Substitutions in a nanobody against a heavy metal transport/detoxification protein

The target is a heavy metal transport/detoxification protein from the Microgenomates group of bacteria, and the sequence used here may be just one domain of it.

Target sequence: MFDRLKKMFGKSEAPVGTTTWTAHISGMHCGSCAMNIDSALEELDGVIDAHTDYRSNTLTLRVKAEFSTNLENEKKVREIVAGLGYKMEKVER

The site is mostly helical and combines nonpolar side chains with polar and charged ones. The binder is a 113-residue nanobody, whose three variable loops are called CDR1, CDR2 and CDR3. Both chains are numbered sequentially, with no antibody numbering scheme.

Starting binder: QVQLQESGGGLVQPGGSLRLSCAASGTTDSLGLMGWYRQAPGKERELVASIARRGFTYYAESVEGRFTISRDNVKNTLYLQMNSLKPEDTAMYYCRDFLYNSWGQGTQVTVSS

Predicted structure:
Amino acid sequence: MFDRLKKMFGKSEAPVGTTTWTAHISGMHCGSCAMNIDSALEELDGVIDAHTDYRSNTLTLRVKAEFSTNLENEKKVREIVAGLGYKMEKVER
Amino acid sequence: QVQLQESGGGLVQPGGSLRLSCAASGTTDSLGLMGWYRQAPGKERELVASIARRGFTYYAESVEGRFTISRDNVKNTLYLQMNSLKPEDTAMYYCRDFLYNSWGQGTQVTVSS
Repeated sequence: MFDRLKKMFGKSEAPVGTTTWTAHISGMHCGSCAMNIDSALEELDGVIDAHTDYRSNTLTLRVKAEFSTNLENEKKVREIVAGLGYKMEKVER
Repeated sequence: QVQLQESGGGLVQPGGSLRLSCAASGTTDSLGLMGWYRQAPGKERELVASIARRGFTYYAESVEGRFTISRDNVKNTLYLQMNSLKPEDTAMYYCRDFLYNSWGQGTQVTVSS
């Protein structure tokens, strides 16, 4: 059942098993910084999409529920952001 | 599973150059964000440089202008060209793949007259 529903609605926010994280990102200097963060985070298995807003310094990350329940995944996200030269703060789920 | 192997370290005089390489094995896919870290004796490991799959680079202030990171996505190989080396660059240098959270065993760089 859910597999068929995922195929029918897979282009958008499927309701089953997803969670949204928000975080503050410091150190960004331009809009291309935001695109680099989004691209790098979307390479992670379990990340559905990432949207970084340069003007508000906000990252919005949609993830699968199993990604969110694995405590090491927030550390992995934080380390990728740090590896790009930025800092992730104030993570809320 | 991804395994990383660094090479190219050695002893060099101040002002000299070295080129480090990091070969990845255990996958045929292109790796994501990769980076070089270093750890000097008695100090914490620090990020030196990173390069995203699409080519965006970051450098620590202490090496900017002297070090150049690059990658070959076909060979899954990461490089660090280190020019104008200083004694404070002496450290064990580690390659990291952020996507799989893999680390190499390190290659020693020693800058001494």

In the starting model, the binder's L33, L47, F56, Y58 and F98 gather around the target's I80, G83 and L84, while its R53 and R96 form salt bridges with the target's E43 and E79. Every structure and every effect on binding described here is computed, and none has been tested by experiment. Each candidate is made from the best design so far and compared with it.

Here is the call for G32Q with S50N: predicted binding is far down. The binder's G32, in CDR1, only grazes the target's E43, while S50, in CDR2, hydrogen-bonds to the backbone of the target's G83. The candidate cannot be placed with confidence. Both new side chains are larger, so crowding is a possible cause, and the starting design stays.

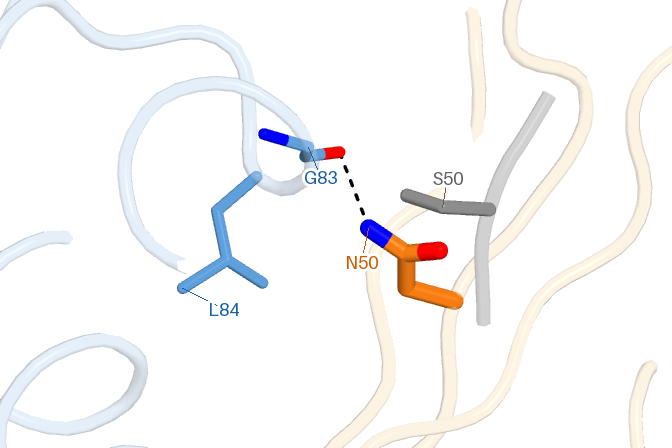
S50N near the target's G83 and L84, with the old side chain gray, the new one orange and target residues blue, as in all the close-ups. The close-ups each come from a single predicted structure, whose polar contacts are dashed; only those that persist from model to model count as bonds in the text.

Y100R with N101D makes predicted binding stronger. Both sit in CDR3. Position 100 has no steady target contact before or after, and position 101 goes from brushing the target's E79 to holding a negative charge near it. Like charges should repel, so the contacts do not explain the gain. Both substitutions carry forward in the best design so far.

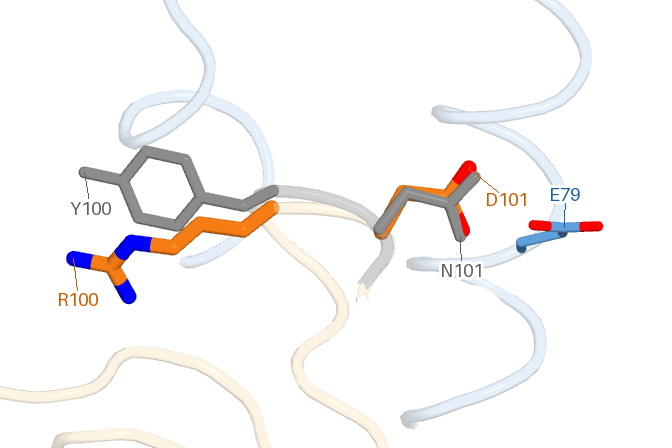
N101D and Y100R, shown with the target's E79.

Under L33V and L99H, modeled affinity for the target goes down sharply. The binder's L33, in CDR1, rests against the target's I80 and L84, and L99, in CDR3, against E43 and L44. No reliable pose emerges afterward. Valine is shorter and histidine more polar, so either could weaken the nonpolar contact. The pair is dropped.

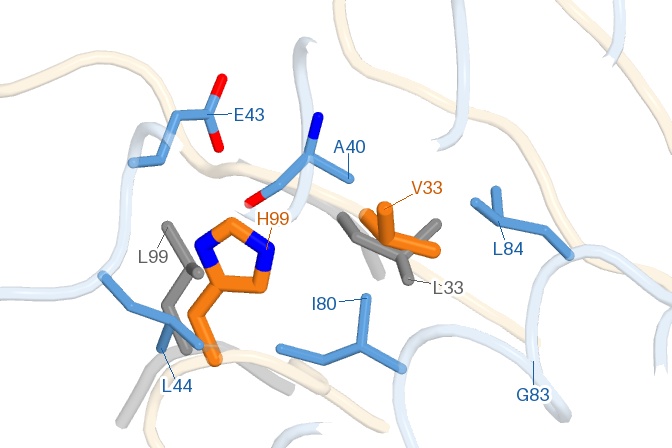
L99H and L33V among the target's A40, E43, L44, I80, G83 and L84.

Here is the call for R53G and Y58L, both in CDR2: computed binding is far down. R53 forms the salt bridge to the target's E43, and Y58 lies over its L84 and G85. Glycine removes the charged side chain, and leucine replaces a broad ring with a smaller branched group. The model finds no convincing placement, and neither substitution is kept.

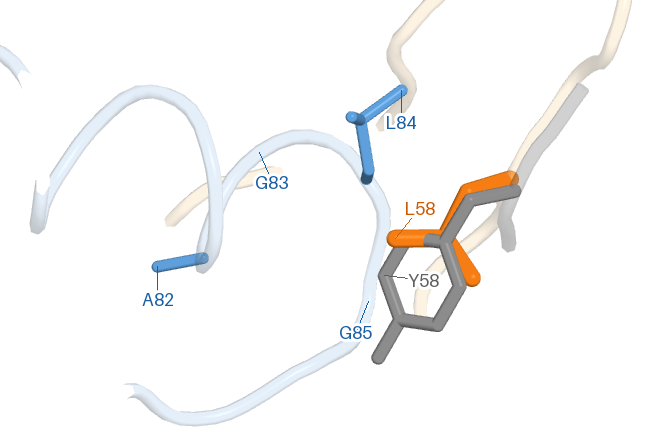
Y58L beside the target's A82, G83, L84 and G85.

S50A with F56S makes predicted binding much weaker. Within CDR2, alanine lacks the hydroxyl with which S50 can bond to the target's G83 backbone, and serine cannot cover the target's N36 and L84 as F56 does. The pose becomes uncertain, perhaps because both contacts go with nothing to replace them. The best design so far stands.

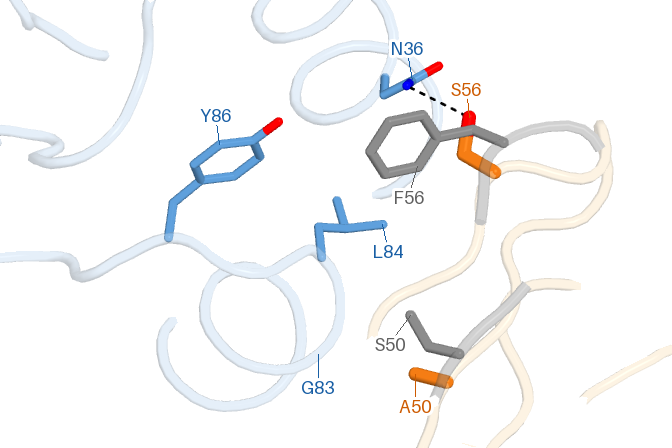
F56S and S50A with the target's N36, G83, L84 and Y86.

Under R53L and D101E, expected affinity goes down. In CDR2, leucine cannot form a salt bridge and only skims the target's E43. In CDR3, the longer glutamate touches the target's K76, where aspartate sat near E79. That move looks electrostatically welcome, so the loss may come from position 53, although the pair cannot be separated. Both are discarded.

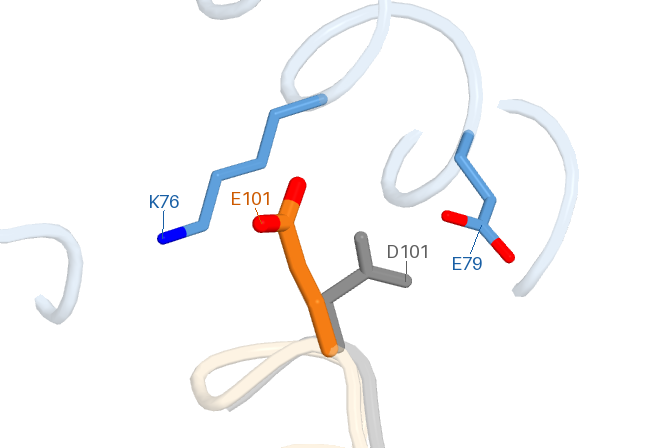
D101E with the target's K76 and E79.

Here is the call for F56N with R96L: modeled binding is down by a wide margin. Asparagine offers less surface than F56 presents to the target's N36 and L84. In CDR3, leucine removes the positive charge that pairs R96 with the target's E79, which may matter with the binder's acidic D101 also near that glutamate. The candidate has no dependable pose and is set aside.

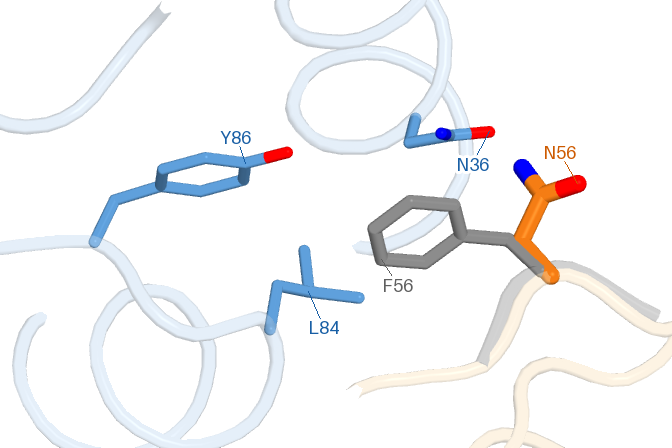
F56N near the target's N36, L84 and Y86, with the variant laid onto the earlier design's pose.

F56I with R96I also makes predicted binding much weaker. This time CDR2 position 56 stays nonpolar, but the model again fails to settle on a placement. This candidate and the previous one both give up the salt bridge from R96 to the target's E79, a plausible shared cause, though both also remove F56. Nothing carries forward.

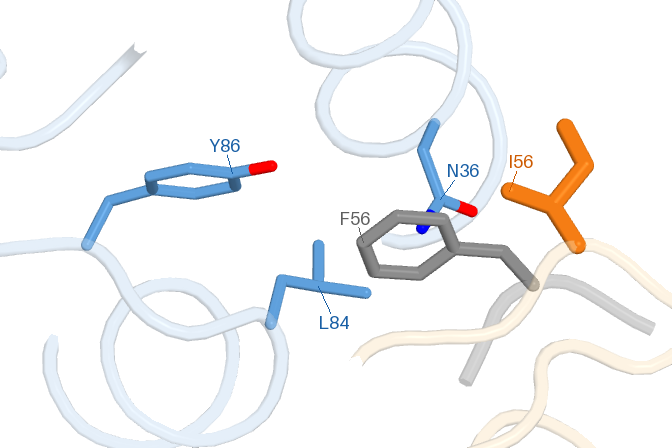
F56I near the target's N36, L84 and Y86.

Under L33I and R53K, computed affinity falls steeply. Isoleucine in CDR1 keeps the contacts with the target's I80 and L84 and adds G83. Lysine in CDR2 still touches the target's E43, but without the salt bridge. Arginine's broad guanidinium group may fit here in a way that charge alone cannot, though these modest changes hardly explain so large a drop. The pair is rejected.

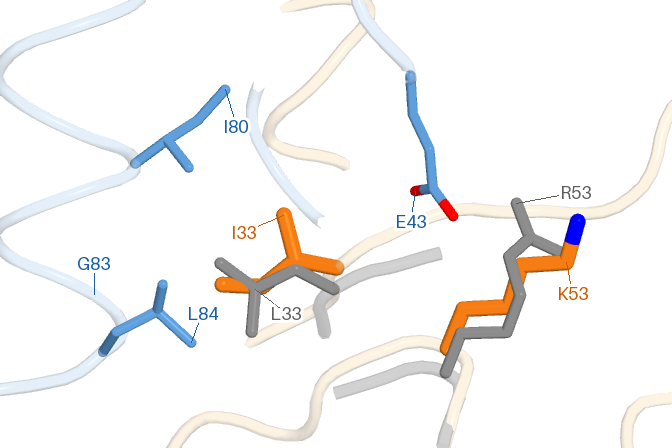
L33I and R53K with the target's E43, I80, G83 and L84.

Here is the call for F56Y with Y58S: predicted binding is far down. Tyrosine at binder position 56 keeps the target's N36 but loses L84. Serine at 58 hydrogen-bonds to the L84 backbone, replacing a ring that covered L84 and G85. One reading is that this hydrogen bond poorly repays the nonpolar contact CDR2 gives up. Neither substitution stays.

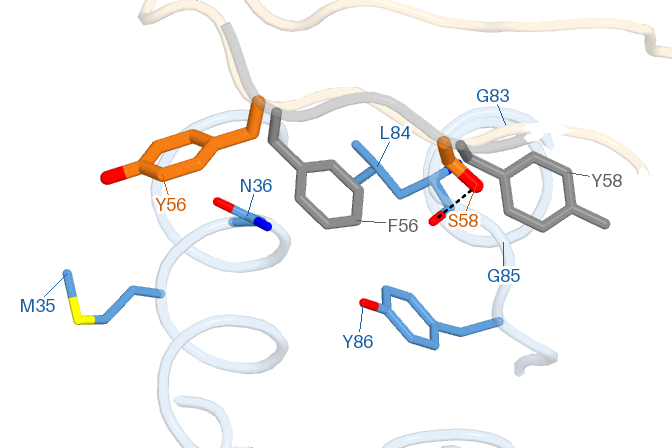
F56Y and Y58S with the target's M35, N36, G83, L84, G85 and Y86.

A52T with F98H makes modeled binding much weaker. The binder's A52, in CDR2, has only slight contact with the target's L84, whereas F98, in CDR3, spreads over E79, I80 and G83. Histidine's smaller, polar ring may suit that surface poorly, and threonine may crowd its surroundings. With no trustworthy pose, these remain guesses, and the candidate is dropped.

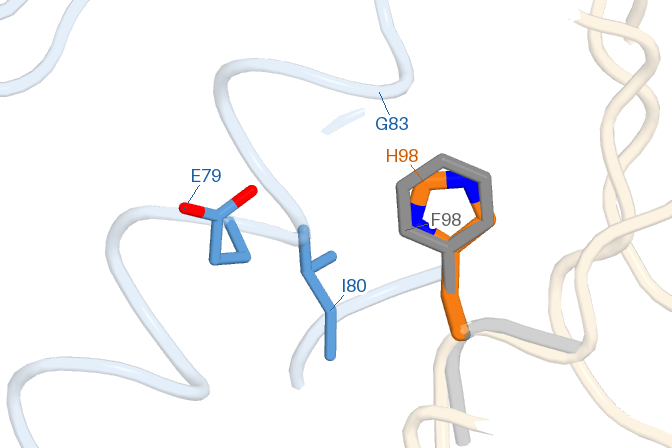
F98H beside the target's E79, I80 and G83.

Under A52V and Y58A, both in CDR2, expected affinity drops heavily. The binder shifts: V52 meets the target's S39 and A40, while A58 leaves L84 and G85 and just brushes N36. The binder's L33 gains contacts with A40 and E43, and its framework L47 with L84. These apparently fail to offset the lost S50 hydrogen bond, R53 salt bridge and F56 contact with N36. The best design so far is unchanged.

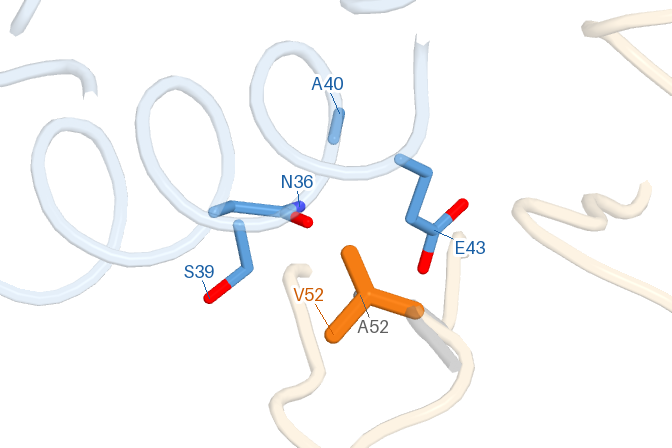
A52V with the target's N36, S39, A40 and E43, with the old binder laid onto the new pose.

Here is the call for R54G with F98G: computed binding is far down. R54, in CDR2, is only in light contact with the target's S39, so the likelier cost is stripping away the F98 ring that covers E79, I80 and G83. Glycines may also loosen both loops. The candidate's placement is unresolved, and it is not kept.

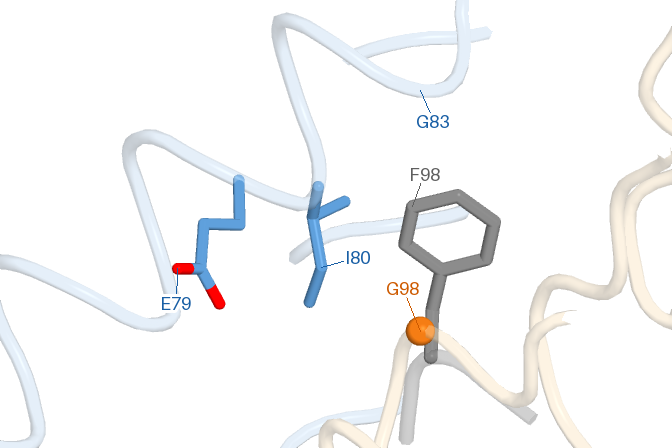
F98G beside the target's E79, I80 and G83.

R54P with L99F makes predicted binding much weaker. In CDR3, F99 keeps the target's E43 and L44, adds I80 and makes a backbone hydrogen bond to K76. In CDR2, P54 has no lasting contact, and F56 loses the target's L84. Proline may strain that loop, but the contacts alone do not account for the drop. Both substitutions are left behind.

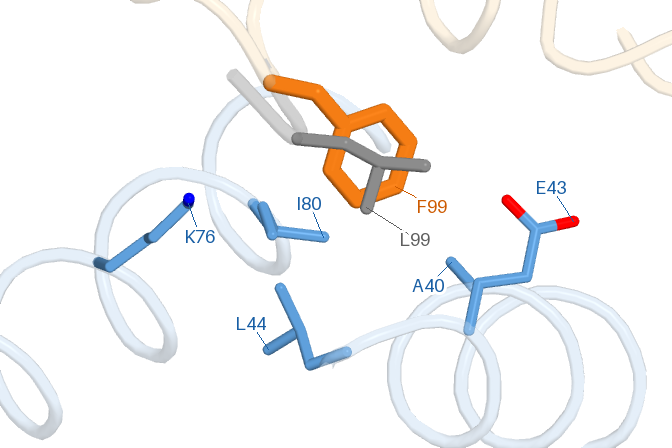
L99F among the target's A40, E43, L44, K76 and I80.

Under S50H and R96K, modeled affinity goes down sharply. Histidine puts a bulky ring where the small S50 of CDR2 bonds to the target's G83 backbone. Lysine keeps the charge in CDR3 but may not reproduce arginine's geometry against the target's E79. No credible pose is available to distinguish these ideas, and the pair is discarded.

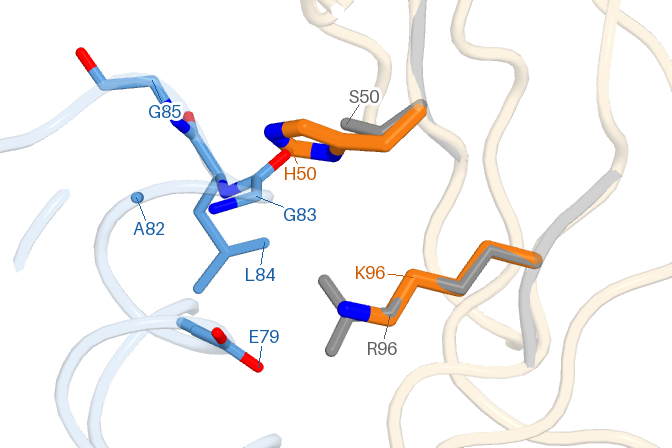
S50H and R96K with the target's E79, A82, G83, L84 and G85, with the variant laid onto the earlier design's pose.

Here is the call for L33F with F56A: predicted binding is up. In CDR1, F33 keeps the target's I80 and L84, adds A40 and G83, and makes a backbone hydrogen bond to E43. In CDR2, A56 retains only N36. The binder's Y58 gains G83, and R53 trades its salt bridge for a backbone hydrogen bond to E43. The new ring may take over coverage of L84 from the old one, which could explain why F56 can go here. This becomes the best design so far.

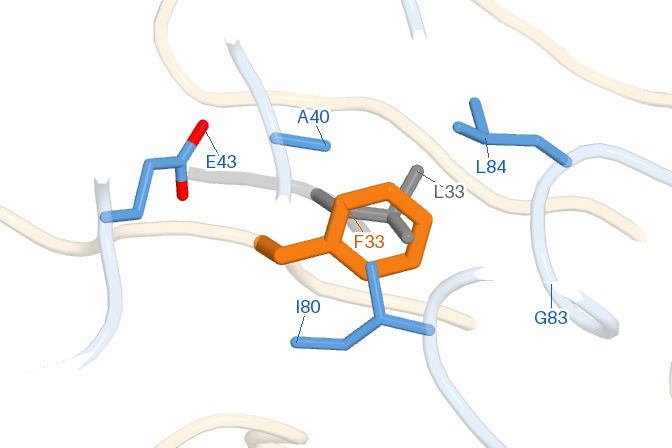
L33F against the target's A40, E43, I80, G83 and L84.

S50T with A56R, both in CDR2, makes computed binding stronger, and the pose shifts. T50 hydrogen-bonds to the target's N36, while the binder's framework Y37 takes over bonding to the G83 backbone. Where alanine touched N36, R56 lies along the target's M35 and hydrogen-bonds to S39, a dual role suited to its long stem and polar tip. The binder's F33 leaves I80 and G83 for S39 and E43, and L47 also loses G83. Both substitutions carry forward, sharing the credit.

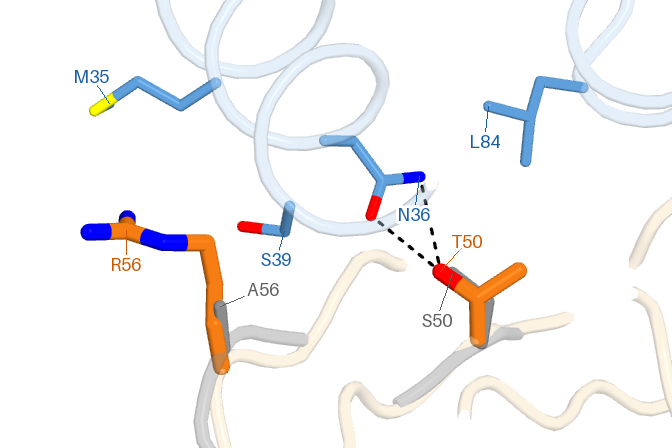
S50T and A56R with the target's M35, N36, S39 and L84, with the old binder laid onto the new pose.

Under F33L and Y58N, expected affinity falls a long way. In CDR1, F33 now spans the target's N36, S39, A40, E43 and L84. In CDR2, Y58 touches S32 and N36 and hydrogen-bonds to Y86. Smaller side chains probably cannot cover the same ground, even though leucine served in the earlier pose. The model loses a clear placement, and both rings are retained.

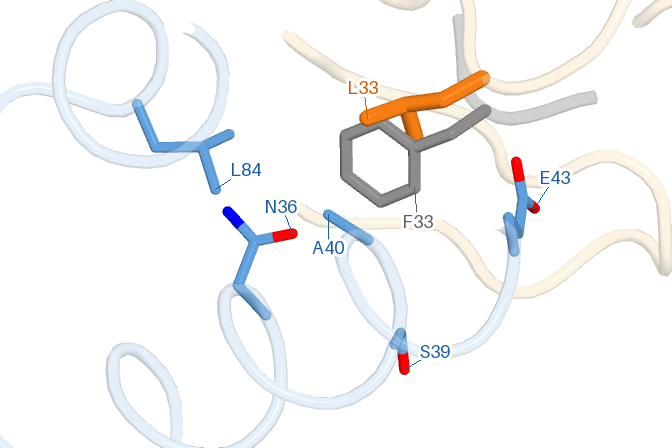
F33L with the target's N36, S39, A40, E43 and L84.

Here is the call for R56N with Y58R, both in CDR2: predicted binding is down. N56 keeps the hydrogen bond to the target's S39 but no longer reaches M35. R58 hydrogen-bonds to S32 and touches C33 and N36, giving up the bond to Y86. The new contacts seem not to compensate for those lost, and the pair is rejected.

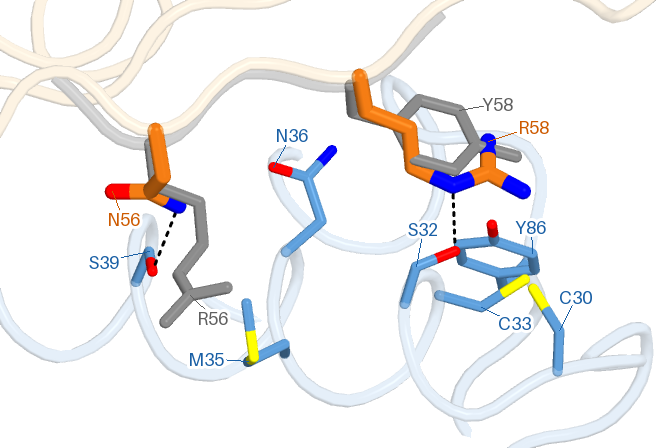
Y58R and R56N with the target's C30, S32, C33, M35, N36, S39 and Y86.

The best design overall carries L33F, S50T, F56R, Y100R and N101D relative to the start. Its modeled interface is confident, and it is predicted to bind far better than the starting nanobody.

Final binder: QVQLQESGGGLVQPGGSLRLSCAASGTTDSLGFMGWYRQAPGKERELVATIARRGRTYYAESVEGRFTISRDNVKNTLYLQMNSLKPEDTAMYYCRDFLRDSWGQGTQVTVSS

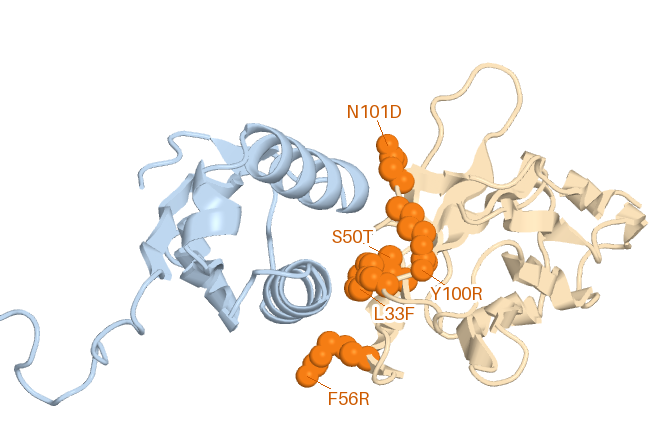
The whole final complex, with the target pale blue, the binder pale orange and the side chains that differ from the start as orange spheres.

The predictions favor a binder that covers the target's nonpolar patch and hydrogen-bonds to the polar groups around it. An aromatic ring at binder position 33 spans the surface from the target's N36 to L84, supported by the nonpolar L47 and F98 on L84 and by L99 on E43 and L44. Around these, the models favor a small hydroxyl side chain at 50 for the target's N36, a long arginine at 56 for M35 and S39, and tyrosines at 37 and 58 for the G83 backbone and Y86. R100 and D101 are favored as a pair, for reasons the contacts leave open.

The predictions argue against shrinking the side chains at 33, 58 or 98, putting bulk at 50, or adding glycine or proline to CDR2. Every candidate that replaces R53 or R96 also fares worse, even with lysine, although neither arginine forms a salt bridge in the final model. Because all the substitutions come in pairs, these preferences are inferences about combinations, and as position 56 shows, the side chain a position favors can depend on its neighbors and on the pose.